Target, sporulation protein YqfC from Ferroacidibacillus organovorans: MRRTWRERTERFAGDVLQIPKDTLSRLPRVTLIKDMQAVVENYTGIRSYGSQEICIAFVDQELVLQGEGMEIRSIYPEEIVIEGRILATAWRN

Starting binder, a 77-residue helical minibinder: GEEDIVEALNMLIRFQKIATRILREPPISKEEKYELMREFVEEVRERLEEAGIPEERVERIVEGLEAALEEEIEKSQ

Here is the predicted structure of the unmutated complex.
Amino acid sequence: MRRTWRERTERFAGDVLQIPKDTLSRLPRVTLIKDMQAVVENYTGIRSYGSQEICIAFVDQELVLQGEGMEIRSIYPEEIVIEGRILATAWRN
Amino acid sequence: GEEDIVEALNMLIRFQKIATRILREPPISKEEKYELMREFVEEVRERLEEAGIPEERVERIVEGLEAALEEEIEKSQ
């Protein structure tokens, strides 16, 4: 049986794109290790990415990280790890 | 630029959700799921590199993606 990534994705692409946002997310969660690392869980996307400001999207709100030398260390399906000097966090609607 | 990087990262996020759904489907054997995962991970790698993300960053992102998808495959068995 021959299978390709594109053949499999074609079958599910319509179904996945039809899933409401609220059925795909859990509560936003941010874990900070001092000013050195942030683990952001249950995100939906990234709004902006820079060394002084990273904005992470959730279903109903955004998390803004402000700092210096920040970068995304890793991206997992349900979490993003940000490293650098994190000076402030703020939630926006 | 940074806009290209943001677009690539959001594409990765969207595709991870699709890949997770495909890898959970029951009729596919574990070996076949690993083959699909490897193909998907390579597609993601290429797109991140095209967006101008440094190779060392790309490798870390891809390693994390691969580990997460392997976990999904093992949970579905």

The site spans a helical stretch of the target around Trp5 and Phe12, strands including Ile46, Tyr49 and Glu71 to Tyr76, and nearby loops. Nothing here has been made or tested; all structures and binding effects are predictions. Each mutant is compared with the reference, the best binder so far. That begins as the starting design, which cannot be placed reliably on the target, so its contacts are unknown.

Arg21Thr + Glu43Gln changes binder helices 1 and 2. This mutant is predicted to roughly match the reference and is not kept. Thr21 rests on target Phe12 and Gln43 grazes target Trp5 and Arg6, with no evident benefit.

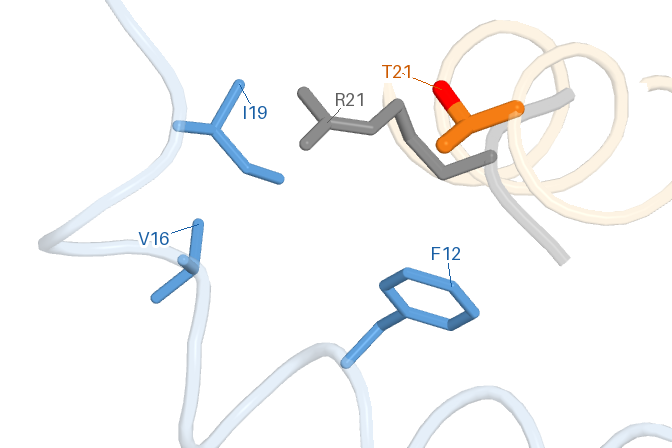
Arg21Thr near target Phe12, Val16 and Ile19, with the old side chain gray, the new one orange and target residues blue. Only one of the repeated predictions is pictured each time, with dashes for its possible hydrogen bonds; only those that persist from model to model count as bonds in the text.

Leu9Met + Arg21Lys + Gly64Tyr combines two conservative substitutions in helix 1 with a bulky one in helix 3. It makes for a worse binder in the model. The placement is still uncertain, so contacts offer no explanation.

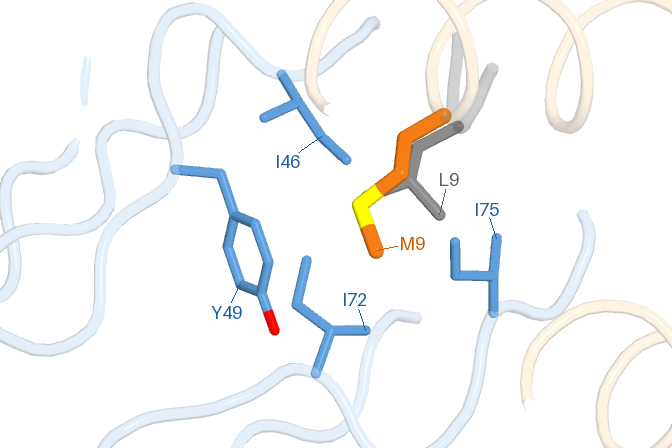
Leu9Met with target Ile46, Tyr49, Ile72 and Ile75.

Lys75Ala removes a charge from the end of helix 3. The computed stability of the complex is about unchanged, no dependable pose emerges, and the reference stays.

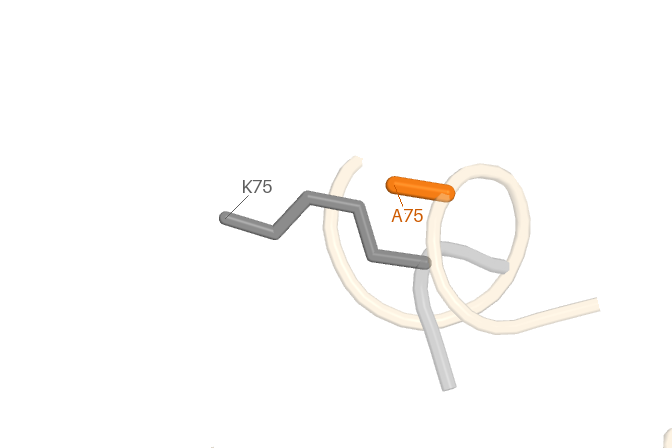
Lys75Ala, with no target residue close enough to draw.

Val6Ala + Glu25Ala trims side chains in helix 1 and the following loop. Predicted affinity weakens, and with neither binder docked convincingly, the cause is unclear.

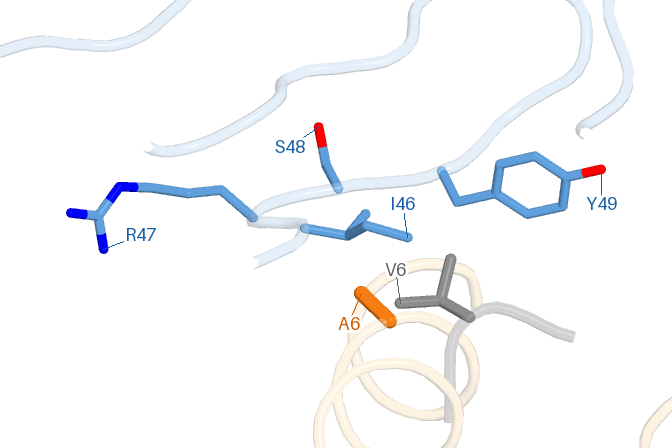
Val6Ala beside target Ile46 to Tyr49.

Consider Arg57Gln, which puts a neutral amide in place of a charge in helix 3. Modelled binding improves greatly, and this becomes the reference. The binder now has a defined pose, with Gln57 hydrogen bonding to target Tyr49 and packing against target Glu71. The shorter side chain probably fits where arginine does not.

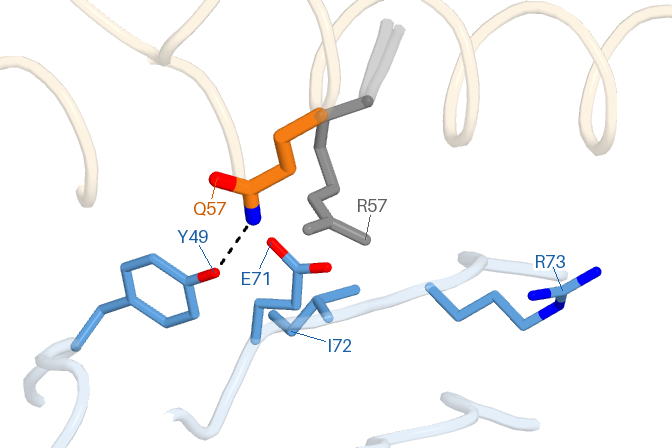
Arg57Gln with target Tyr49, Glu71, Ile72 and Arg73.

Asn10Trp replaces a helix 1 residue that hydrogen bonds to the backbone of target Ile46. The mutant is expected to fall far short of the reference. The pose is lost, suggesting that an indole is too large to substitute for an amide so close to the strand.

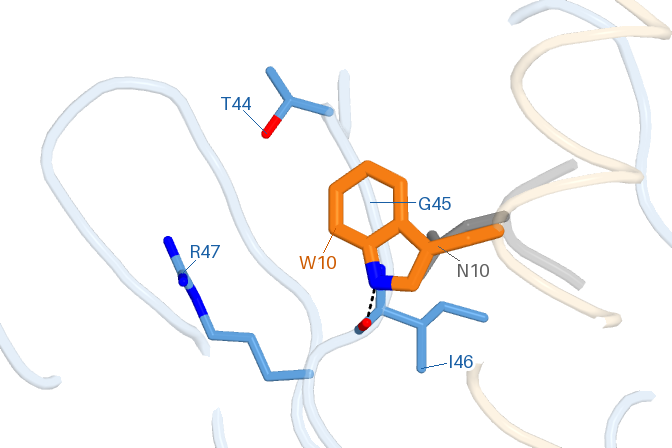
Asn10Trp beside target Thr44 to Arg47.

In Leu12Tyr + Gln57Phe, the old leucine packs on target Ile75 and the glutamine bonds to target Tyr49. The pair makes for a much worse predicted binder, with no settled pose. Phenylalanine cannot supply that hydrogen bond, and either ring could crowd the interface.

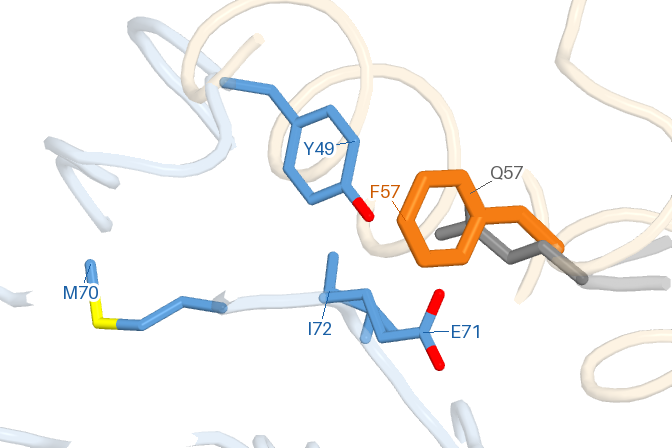
Gln57Phe laid onto the earlier design's pose, with target Tyr49, Glu71 and Ile72.

Leu9Val + Asn10Arg + Glu43Asp alters three contacts: Leu9 against target Ile46, Tyr49 and Ile75, the Asn10 backbone bond, and Glu43, which lies on target Trp5 and forms a salt bridge with target Arg6. The modelled complex is strongly destabilized and the pose again dissolves. Losing Asn10 is a plausible cause, though it is not isolated here.

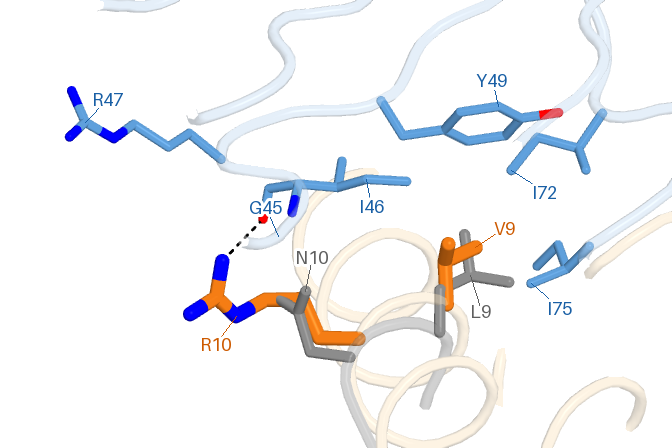
Leu9Val and Asn10Arg with target Ile46, Arg47, Tyr49 and Ile75.

Next is Gln16Leu + Glu56His + Gly64Ser. Gln16 bonds to the backbone of target Ile75 and touches Tyr76 and Pro77, Glu56 has no steady partner, and Gly64 only skims target Tyr76. Predicted affinity improves, and all three are carried forward. Leu16 packs on target Ile75, Tyr76 and Pro77, while Ser64 now bonds to the Ile75 backbone and lies against Ser74 and Tyr76. His56 hydrogen bonds to target Glu71. Binder Lys17 also gains a bond to the target Pro77 backbone and a salt bridge with Glu78, although some packing elsewhere goes. Covering a nonpolar patch while keeping the backbone satisfied may explain the gain, but the credit belongs to the set.

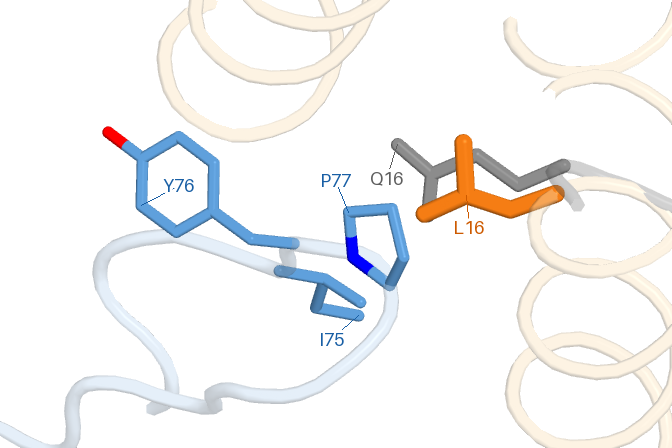
Gln16Leu with target Ile75, Tyr76 and Pro77.

Take Ile22Lys, at a helix 1 position that packs on target Thr9 and Phe12. It worsens computed binding. Lys22 only brushes target Phe12 and Asp15, and new contacts from binder Lys17 and Ile18 apparently cannot make up for the lost hydrophobic packing.

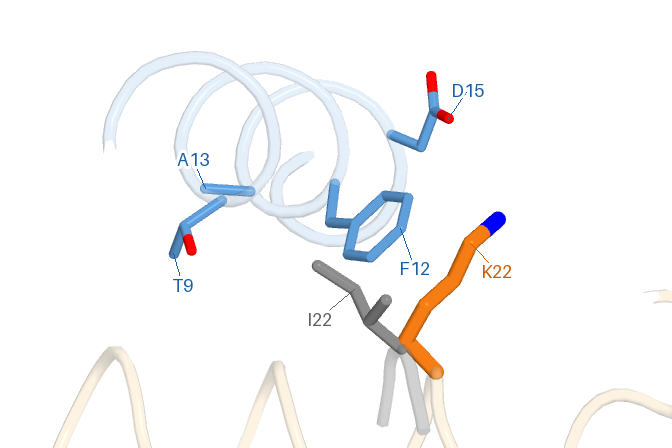
Ile22Lys with target Thr9, Phe12, Ala13 and Asp15.

Ile13Leu + Leu16Val reshapes two helix 1 residues, the first on target Tyr43 and Ile46, the second on target Ile75 to Pro77. The mutant is predicted to underperform the reference. Leu13 keeps its partners and adds Ile75, but Val16 reaches only Pro77, and binder Lys17 loses its links to target Pro77 and Glu78. Valine may be too short to cover the patch.

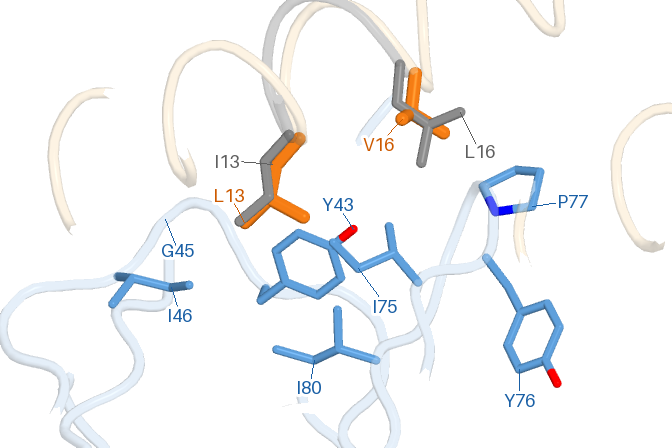
Ile13Leu and Leu16Val with target Tyr43, Ile46, Ile75, Tyr76 and Pro77.

Met11Gln + Gln57Lys replaces a methionine with no steady target contact and the glutamine on target Tyr49. The model gives a worse binder. Gln11 stays unengaged, while Lys57 leaves Tyr49 for a salt bridge with target Glu71. Binder His56 loses its bond to Glu71, and Leu9 and Ile61 lose their packing on target Ile72. The new ion pair seems a poor trade for those contacts.

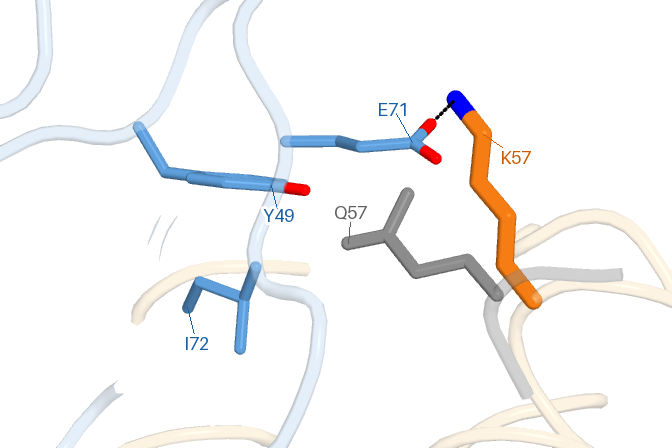
Gln57Lys with target Tyr49, Glu71 and Ile72.

Ile22Gln tries a neutral polar group at the position facing target Thr9 and Phe12. This is predicted to destabilize the complex. Gln22 holds no lasting contact, the pose shifts, and binder Leu36 comes off target Trp5. With both lysine and glutamine faring worse, the position likely needs a nonpolar side chain.

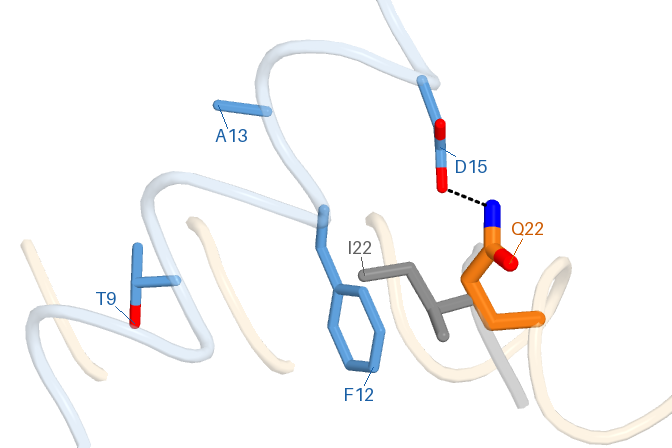
Ile22Gln with target Thr9, Phe12, Ala13 and Asp15.

Asn10Phe + Gln57Tyr puts rings in place of the amides bonded to target Ile46 and Tyr49. Expected affinity weakens sharply, and no reliable pose remains. This fits the earlier aromatic substitutions at both positions, though the two effects cannot be separated.

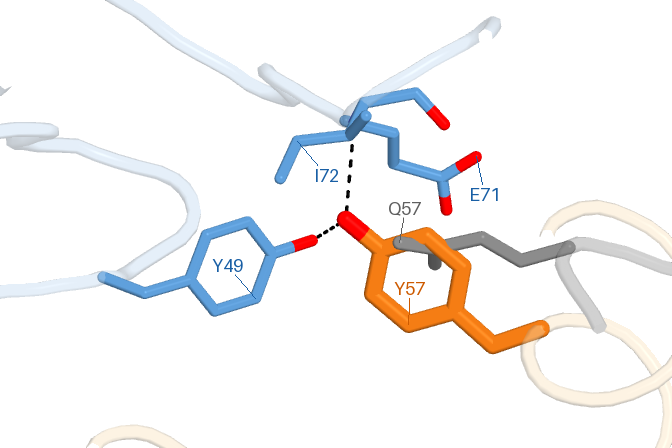
Gln57Tyr with target Tyr49, Glu71 and Ile72.

Consider Glu2Phe + Lys17Arg + Ile61Glu. Glu2 bonds to the backbone of target Tyr49, Lys17 engages target Pro77 and Glu78, and Ile61 packs on target Ile72 and Ile75. Predicted binding gets far worse. Phe2 lies on target Ser48 and Tyr49 without the hydrogen bond. Arg17 bonds to the backbone of target Tyr43, Thr44 and Pro77 but has no salt bridge, and Glu61 touches only Ile75. A carboxylate against this hydrophobic surface is a likely cost, as are the lost polar contacts.

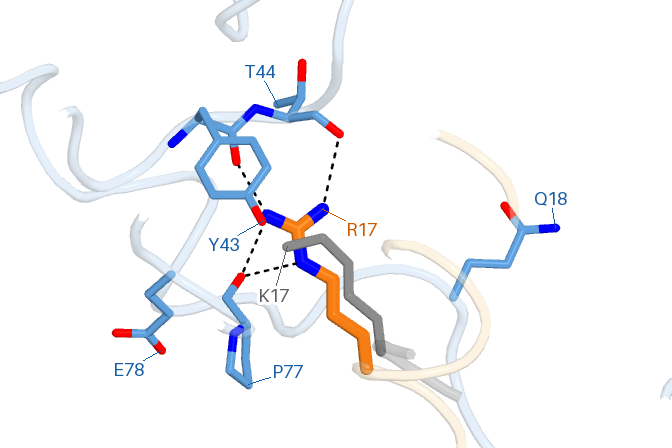
Lys17Arg with target Tyr43, Thr44, Pro77 and Glu78.

Glu43Asp + Leu65Asn changes the glutamate paired with target Arg6 and a helix 3 leucine that just grazes target Ile75. The mutant is predicted to outbind the reference by a wide margin, and replaces it. Asp43 gives up the salt bridge and hardly reaches target Trp5 or Arg6, while Asn65 hydrogen bonds to the Ile75 backbone. Binder Gln57 and Lys17 add bonds to the backbone of target Ile72 and Tyr43, respectively, and binder Ala68 settles on target Pro77. The added backbone bonds plausibly drive the gain, but neither substitution is tested alone.

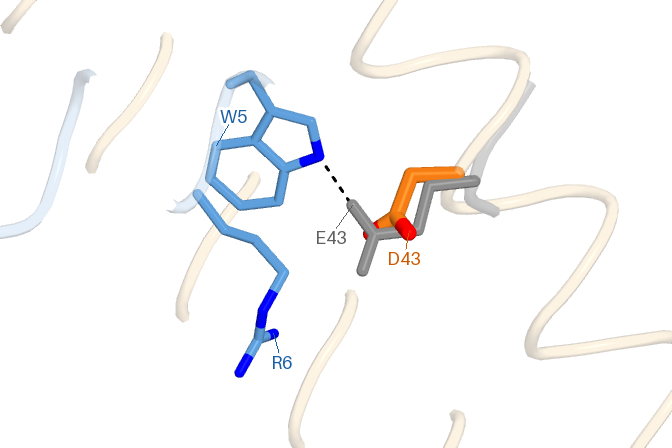
Glu43Asp with target Trp5 and Arg6.

Ile13Lys + Phe40Ile + Ile61Met alters three hydrophobic contacts: Ile13 on target Tyr43 and Ile46, Phe40 on target Trp5, and Ile61 on target Ile72 and Ile75. It makes for a far worse binder in the model. Ile40 and Met61 keep the same partners, but Lys13 leaves Ile46 and bonds to the target Pro77 backbone. Binder Lys17 loses both backbone bonds, perhaps displaced by the second lysine.

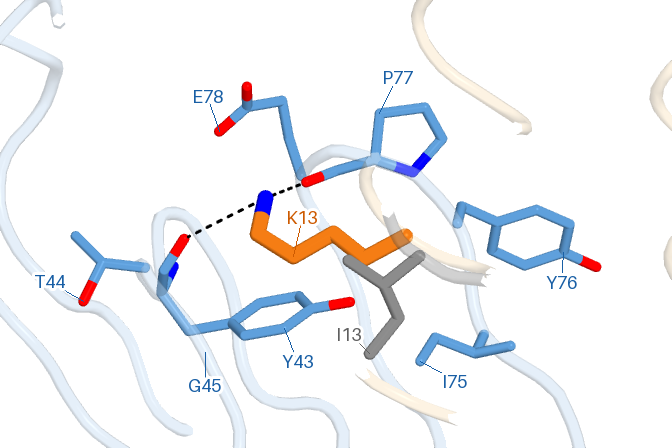
Ile13Lys with target Tyr43, Thr44, Pro77 and Glu78.

The best design carries Gln16Leu + Glu43Asp + Glu56His + Arg57Gln + Gly64Ser + Leu65Asn. It has a confidently modelled interface and is predicted to bind far better than the start.

Final binder: GEEDIVEALNMLIRFLKIATRILREPPISKEEKYELMREFVEDVRERLEEAGIPEHQVERIVESNEAALEEEIEKSQ

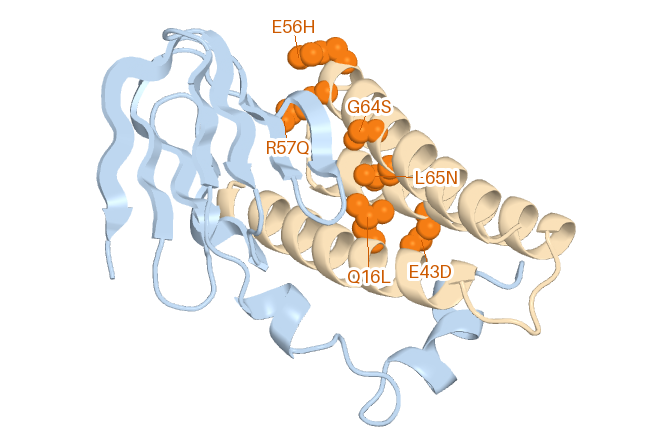
The final complex, with the target pale blue, the binder pale orange and side chains that differ from the start as orange spheres.

The predictions favor compact polar side chains along the target's strands: binder Asn10 at the Ile46 backbone, Gln57 at Tyr49 and the Ile72 backbone, and Ser64 and Asn65 at the Ile75 backbone. Around these, they favor aliphatic packing, with binder Leu9 and Ile13 on target Ile46, Leu16 on Ile75 to Pro77, Ile61 on Ile72 and Ile75, and Ile22 on Phe12. Binder Phe15, Leu36 and Phe40 cover target Trp5, while binder Lys17 pairs with target Glu78, and His56 and Arg60 with target Glu71. The salt bridge to target Arg6 appears dispensable.

The clearest things to avoid, by these predictions, are tryptophan at binder position 10, arginine at 57, and lysine or glutamine at 22. Combined substitutions also argue, less firmly, against other bulky residues at 10 or 57, a shorter side chain at 16, and charges at 13 or 61.